Interviewer: The target is a reductase from Lactobacillaceae, or possibly one domain of it. Its sequence is: MLFKYKDDYQKIVYDLLSLVPNMDKMDRITDEIDWYQDDDSRNFYLWKDQNDNWSGLLGVEDKEQNLLIRRLILVPEMFTLPNCFKMLDELEKIDLGKKIVGSLETAKVCEEWEQAQNE

The starting binder is a nanobody: QVQLVQSGGGLVQAGGSLRLSCAASVRIDSFLAMGWYRQAPGKQRELVADITALGRTNYADSGKGRFTISRDNAKNTVYLQMNRLKPEDTAVYYCHAKPILANGPDAWGQGTQVTVSS

Backbone model:
Amino acid sequence: MLFKYKDDYQKIVYDLLSLVPNMDKMDRITDEIDWYQDDDSRNFYLWKDQNDNWSGLLGVEDKEQNLLIRRLILVPEMFTLPNCFKMLDELEKIDLGKKIVGSLETAKVCEEWEQAQNE
Amino acid sequence: QVQLVQSGGGLVQAGGSLRLSCAASVRIDSFLAMGWYRQAPGKQRELVADITALGRTNYADSGKGRFTISRDNAKNTVYLQMNRLKPEDTAVYYCHAKPILANGPDAWGQGTQVTVSS
């Protein structure tokens, strides 16, 4: 289940971002959180798994007709393609009619997700 | 870290069959896709077949209609069934796992020799 970021979640977002390689430096994580907060078009969405644990994070940029996936993070035990697709499916339901597109980092998983929608 | 252990290669007569296996040390649905590449001496490594975590398959023209890729999530294993083998299928076959995100590392198996005699 996806939850839109609010300030109460900052510690959780910090911990999830620290899973990204070379992001465990404090300045990089804080800089990224600030970057999302500086522009209303950029949002974090937190993902709870079936056991009610905070297990995932989407970093999203809203570009009128498209949602650009800048970050897709899952804790190691939940990092599977089916769970990535669950996060994207839930995001699609939140933002009706917008096409989900990938960044350089997320392009392949977003392309695979889009193909799975057509089959 | 991730270990891909291959088995099932060897020497076979033209027209024969082999099944290659690739067992992963982690859940195979943690990759975008898994499959096989092959490399003959002096040639570039080339894709043979792959299969995504959700079961979508892709085959190179050289093996299309003769080769079948499949997966068994319970055994963390991917299989390549190779039928109607030809001498030109002779190569070292490498199992490959493609990461879900671009910043993740590819994983490769140790390689297994397939030799098809005429």

Where do they meet?

Designer: On a mostly helical surface. The target's Phe79, Thr80, Leu81, Cys84, Phe85 and Val109 form a largely nonpolar patch beside its charged Glu105, Lys108 and Glu112. All structures and outcomes here are computed, not measured. Numbering is sequential along each chain, with no antibody scheme. Mutated residues are always the nanobody's, and the partners they touch are the target's.

Interviewer: What does glutamate do in place of Lys98, in CDR3?

Designer: Lys98 sits close to the target's Lys108, positive against positive. With the mutation, the modelled interface improves. Glu98 forms a salt bridge with Lys108, so repulsion probably gives way to attraction. This candidate becomes the incumbent, the best design so far, on which new mutations are made.

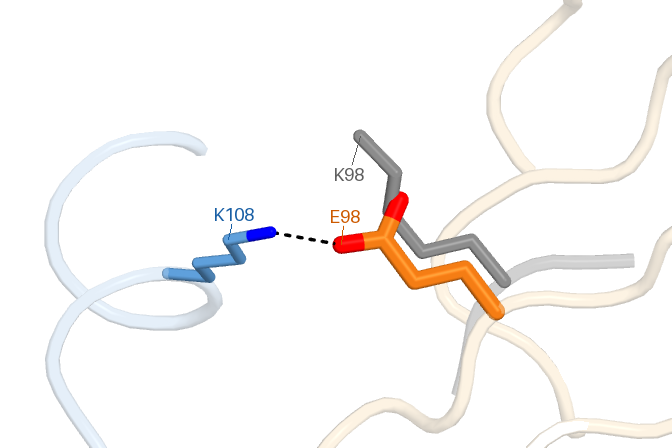
Glutamate in place of Lys98 near target Lys108, with the old side chain gray, the new one orange and target residues blue. Here and below, any dashes link polar atoms that lie close in one sampled model; a bond that most other predictions lack is treated as absent in the text.

Interviewer: And glycine in place of Asp29, in CDR1?

Designer: Asp29 rests against Thr80 and makes a backbone hydrogen bond with Leu81. The mutation is strongly disfavored by the calculation and is dropped. The backbone bond survives, but the Thr80 contact goes, and glycine may also loosen the loop.

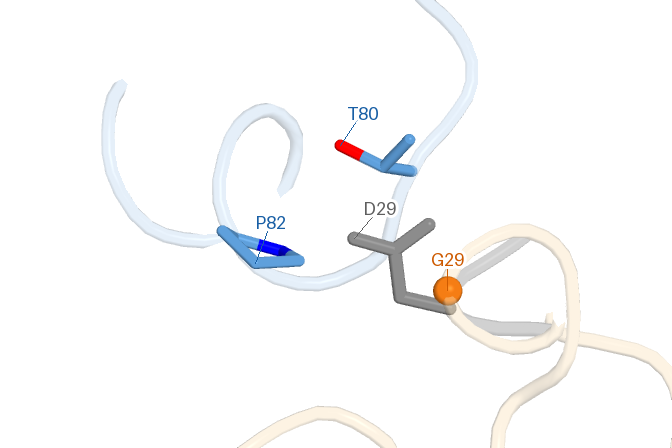
Glycine in place of Asp29, with target Thr80 and Pro82.

Interviewer: What about glycine in place of Arg56, in CDR2?

Designer: Arg56 forms a salt bridge with Glu112 and leans on Gln115. This candidate is expected to be a much weaker binder than the incumbent. Glycine makes no lasting contact, and the nanobody's Thr52 stops packing against Glu112, suggesting that arginine steadies this whole corner.

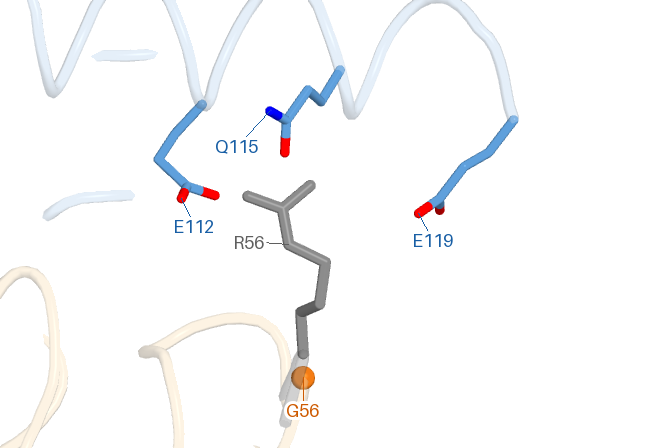
Glycine in place of Arg56, with target Glu112, Gln115 and Glu119.

Interviewer: How does tyrosine fare in place of Leu101, in CDR3?

Designer: Leu101 nestles against Leu72, Phe79 and Thr106. The modelled interface deteriorates sharply, and no reliable binding pose emerges. A rigid ring tipped with a hydroxyl may fit poorly among these largely nonpolar neighbors.

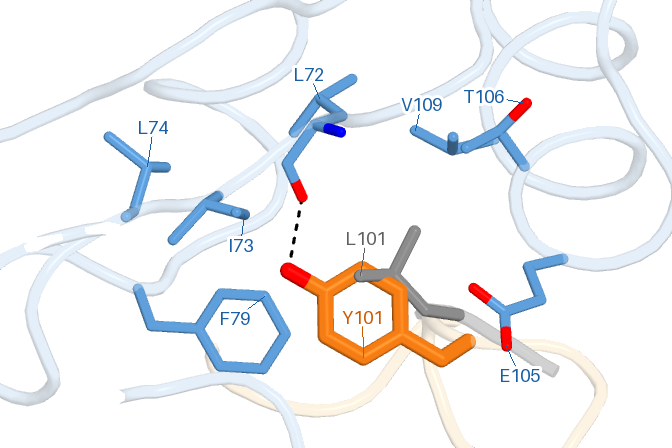
Tyrosine in place of Leu101, with target Leu72, Phe79, Glu105, Thr106 and Val109.

Interviewer: Suppose tryptophan goes in place of Asp29.

Designer: It replaces the small acidic residue that touches Thr80 and bonds to the Leu81 backbone. That is predicted to be very harmful. The nanobody cannot be placed with confidence, so bulk is only a possible explanation. The incumbent stands.

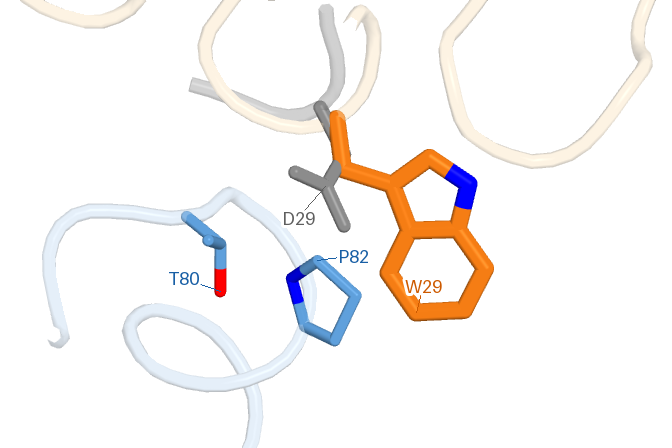
Tryptophan in place of Asp29, with target Thr80 and Pro82.

Interviewer: What happens with serine in place of Asn103, in CDR3?

Designer: Asn103 lies against Glu105 and hydrogen-bonds to it. The calculation favors the mutation. Serine also bonds to Glu105 and adds a hydrogen bond involving backbone, perhaps because a shorter side chain lets the loop settle closer. The new incumbent carries Glu98 and Ser103.

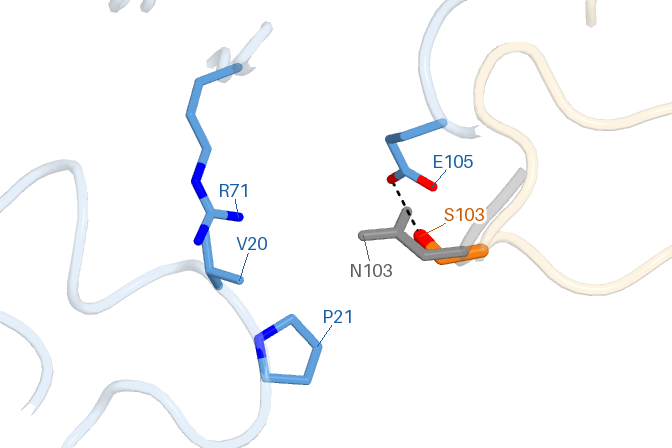
Serine in place of Asn103, with target Val20, Pro21, Arg71 and Glu105.

Interviewer: Next door, what about asparagine in place of Ala102?

Designer: Ala102 sits against Glu105, and their backbones share a hydrogen bond. A far weaker binder is expected, and the candidate has no trustworthy pose. Such a close backbone approach may favor a small side chain.

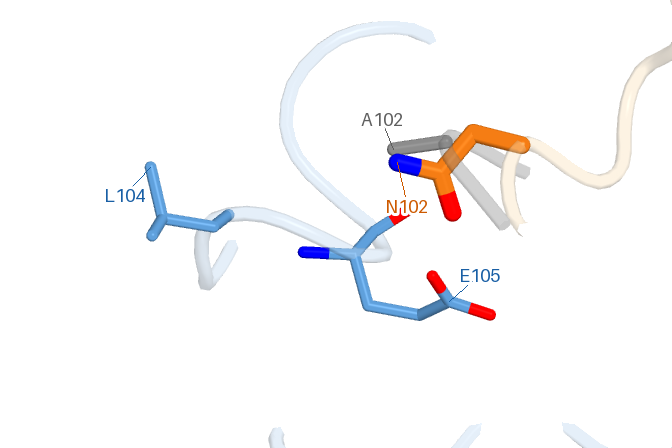
Asparagine in place of Ala102, overlaid on the earlier design's pose, with target Leu104 and Glu105.

Interviewer: And tryptophan in place of Asp29, now with Ser103 present?

Designer: Asp29 still touches Thr80 and bonds to the Leu81 backbone. The calculation again strongly disfavors the mutation. This time a pose emerges and tryptophan keeps both interactions, so the contacts do not explain the loss. Aspartate's charge or its influence on loop shape may matter.

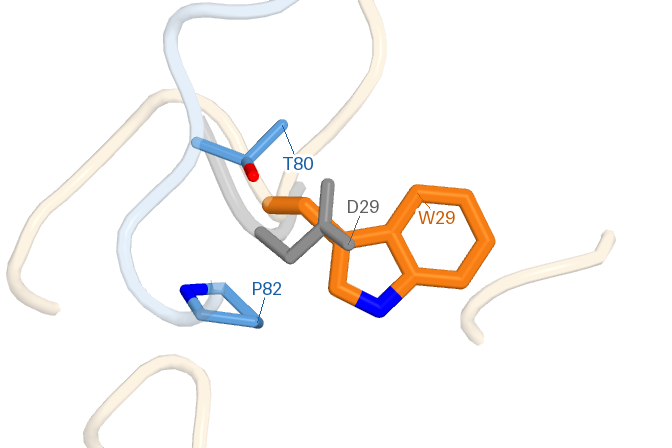
Tryptophan in place of Asp29, with target Thr80 and Pro82.

Interviewer: What does glycine do in place of Ile100, in CDR3?

Designer: Ile100 reaches into the patch formed by Phe79, Thr80, Leu81, Cys84 and Val109. The modelled interface deteriorates severely, leaving no dependable pose. Removing the side chain probably empties the hydrophobic center of the interface.

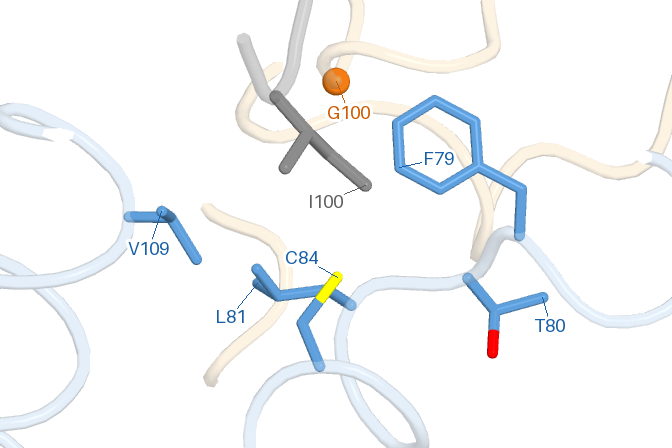
Glycine in place of Ile100, overlaid on the earlier design's pose, with target Phe79, Thr80, Leu81, Cys84 and Val109.

Interviewer: Consider arginine in place of Phe31, in CDR1.

Designer: Phe31 only grazes Leu81. The mutation is predicted to be very harmful, and the binding arrangement becomes uncertain. So faint a contact cannot explain that, though the ring may support the nanobody's own loop structure.

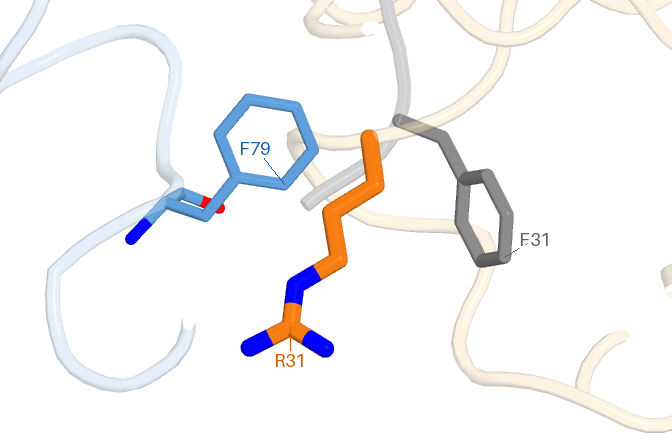
Arginine in place of Phe31, with target Phe79.

Interviewer: How about phenylalanine in place of Leu54, in CDR2?

Designer: Leu54 rests on Phe85. The swap is predicted to be harmless, with no clear gain. The ring keeps Phe85 and also reaches Leu81 and Pro82, so there seems to be room here, but the incumbent keeps leucine.

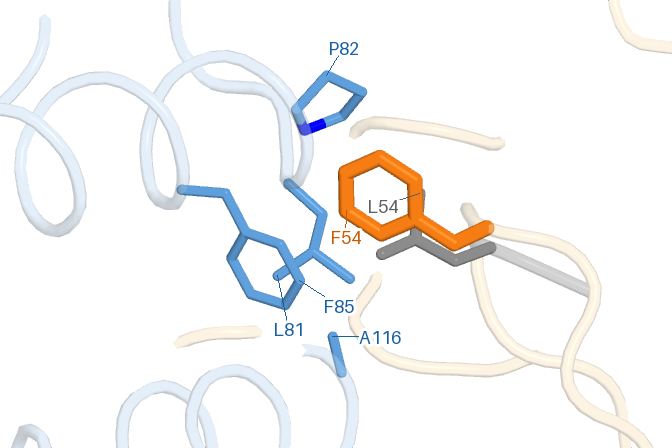
Phenylalanine in place of Leu54, with target Leu81, Pro82, Phe85 and Ala116.

Interviewer: And isoleucine in place of Thr52, in the same loop?

Designer: Thr52 touches Glu112 and hydrogen-bonds to it. This candidate is heavily disfavored by the calculation and finds no convincing pose. Isoleucine is branched like threonine but lacks the hydroxyl, so it would presumably crowd the carboxylate without bonding to it.

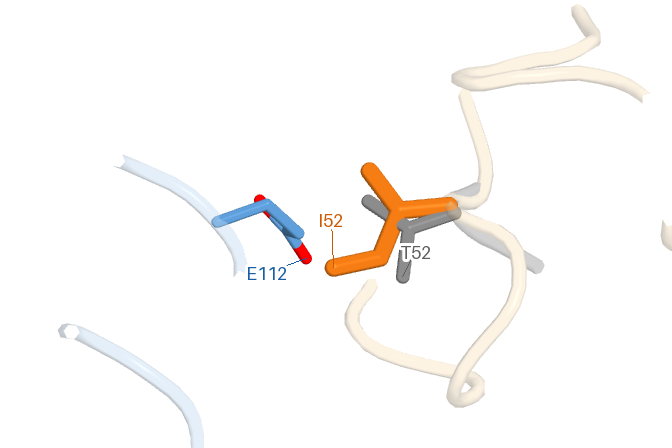
Isoleucine in place of Thr52, overlaid on the earlier design's pose, with target Glu112.

Interviewer: What about phenylalanine in place of Ser103?

Designer: Ser103 holds Glu105 through hydrogen bonds. We expect a weaker binder than the incumbent. Phenylalanine lies against Glu105 but loses those bonds, and a nonpolar ring is probably a poor partner for a charged group.

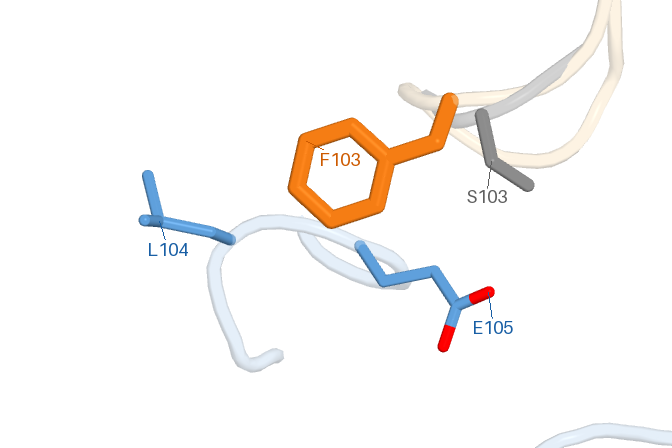
Phenylalanine in place of Ser103, with target Leu104 and Glu105.

Interviewer: How does threonine fare in place of Leu101?

Designer: In this incumbent, Leu101 contacts Phe79, Glu105 and Thr106. The modelled interface deteriorates. Threonine still touches Glu105 and gains a hydrogen bond to it, but loses Phe79 and Thr106. The new bond apparently cannot repay the lost packing.

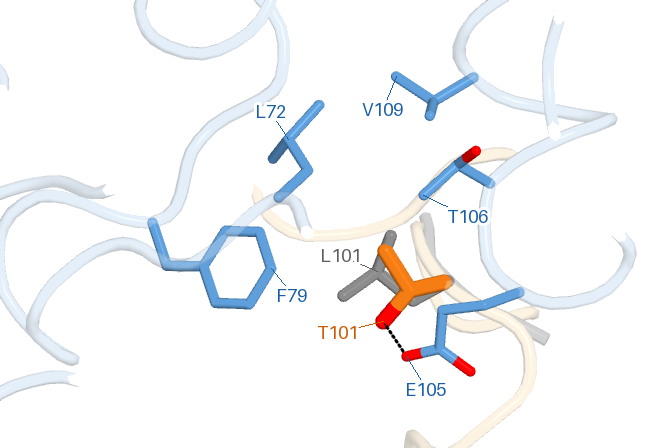
Threonine in place of Leu101, with target Leu72, Phe79, Glu105, Thr106 and Val109.

Interviewer: Suppose tyrosine goes in place of Leu32, in CDR1.

Designer: Leu32 fits among Leu81, Lys108 and Glu112. A much weaker binder is expected, with no pose to rely on. The space between those residues may be too tight for a long aromatic side chain.

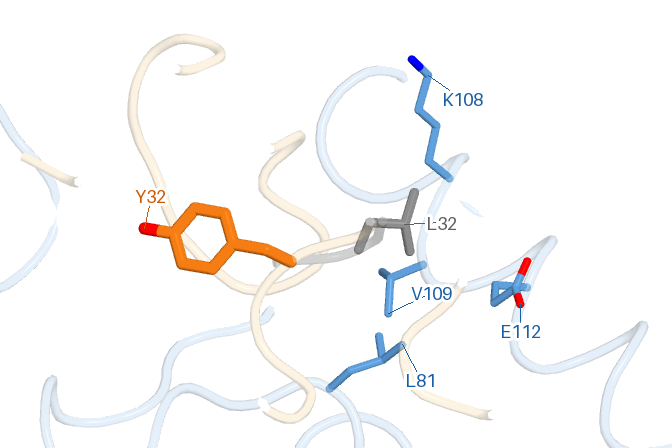
Tyrosine in place of Leu32, overlaid on the earlier design's pose, with target Leu81, Lys108, Val109 and Glu112.

Interviewer: What does glutamate do in place of Ala102?

Designer: Alanine provides the close fit and backbone bond with Glu105. The mutation is predicted to be harmful. Glutamate keeps both and adds a salt bridge with Lys108, but the nanobody's Leu101 loses touch with Glu105. As with asparagine, a larger side chain may disturb the loop's seating.

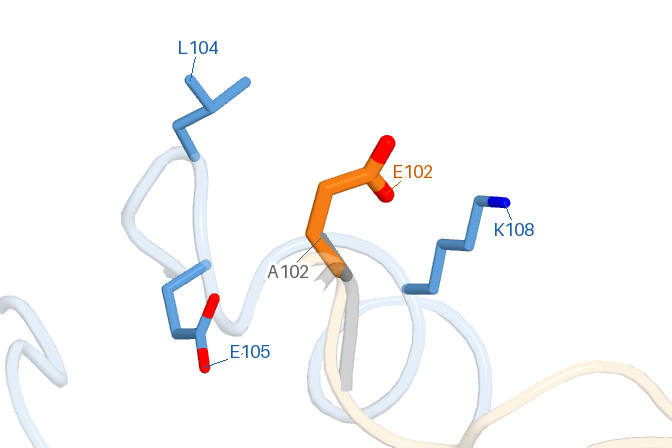
Glutamate in place of Ala102, with target Leu104, Glu105 and Lys108.

Interviewer: And isoleucine in place of Ser30, in CDR1?

Designer: Ser30 just brushes Phe79 and Thr80. The modelled interface is about as good as before. Isoleucine stays equally peripheral, which probably explains the tolerance. The nanobody's Leu54 gains contact with Leu81 and Pro82, to no clear benefit, and serine stays.

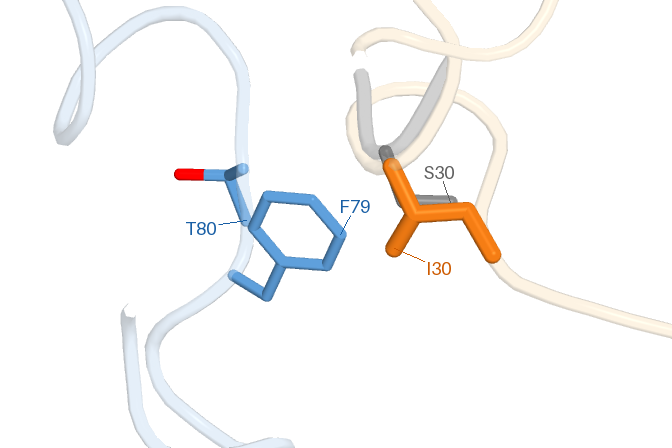
Isoleucine in place of Ser30, with target Phe79 and Thr80.

Interviewer: What about phenylalanine in place of Leu101?

Designer: Leucine's partners remain Phe79, Glu105 and Thr106. The calculation disfavors this candidate. The ring keeps those partners and adds Leu72 and Val109, so lost contact is not the cause. Taken with tyrosine and threonine, this suggests that leucine's size and shape suit the spot.

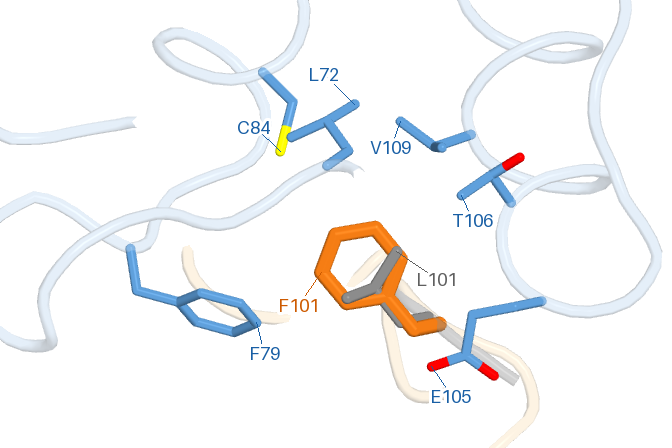
Phenylalanine in place of Leu101, with target Leu72, Phe79, Cys84, Glu105, Thr106 and Val109.

Interviewer: And methionine in place of Ile100?

Designer: Ile100 fills the space among Phe79, Thr80, Leu81, Cys84 and Val109. The mutation is predicted to be very harmful, and no credible pose results. Methionine is hydrophobic too, so the patch seems to need isoleucine's compact, branched shape as well.

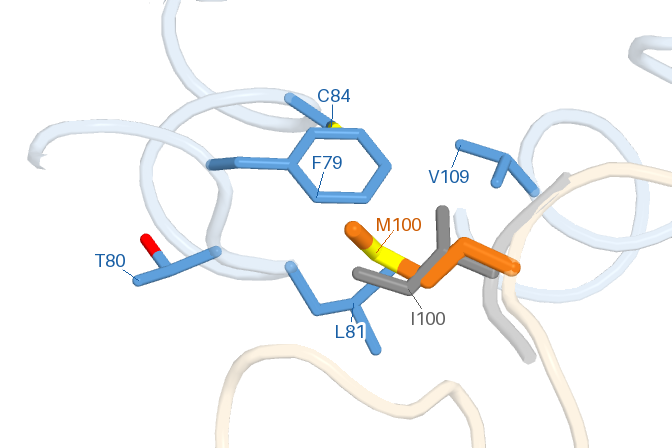
Methionine in place of Ile100, with target Phe79, Thr80, Leu81, Cys84 and Val109.

Interviewer: Which design comes out best overall?

Designer: The one with glutamate in place of Lys98 and serine in place of Asn103. It is expected to be a much stronger binder than the start, though confidence in its modelled interface is moderate. Its sequence is: QVQLVQSGGGLVQAGGSLRLSCAASVRIDSFLAMGWYRQAPGKQRELVADITALGRTNYADSGKGRFTISRDNAKNTVYLQMNRLKPEDTAVYYCHAEPILASGPDAWGQGTQVTVSS

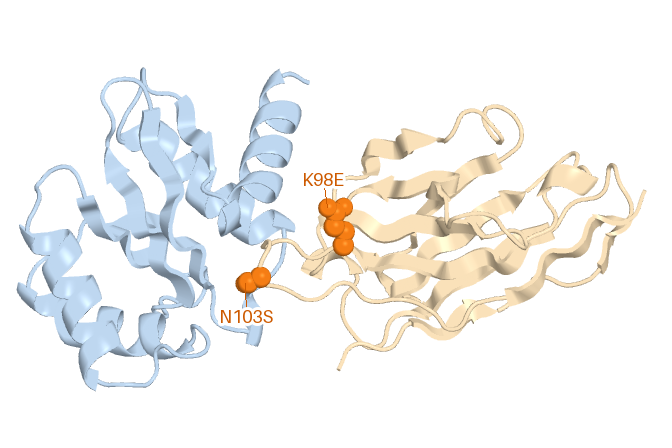
The whole final complex, with the target pale blue, the nanobody pale orange and the side chains that differ from the start as orange spheres.

Interviewer: What does this target want from a binder?

Designer: The predictions favor well-fitted aliphatic side chains on its nonpolar patch: the nanobody's Ile100 at the center, with Leu101 and Leu32 alongside. They also favor complementary partners for the target's charges. The nanobody's Glu98 pairs with Lys108, its Arg56 and Thr52 hold Glu112, and its small Ala102 and Ser103 hydrogen-bond to Glu105. Its Asp29 and Phe31 are worth keeping, for reasons the contacts do not fully reveal, while positions 30 and 54 tolerate the larger hydrophobic residues tried.

The predictions argue against a positive charge facing the target's Lys108, aromatic rings at binder positions 32, 101 and 103, a larger residue at 102, and stripping the side chains from 29, 56 or 100. On this surface, extra contacts alone do not make a stronger predicted binder; shape and polarity have to match.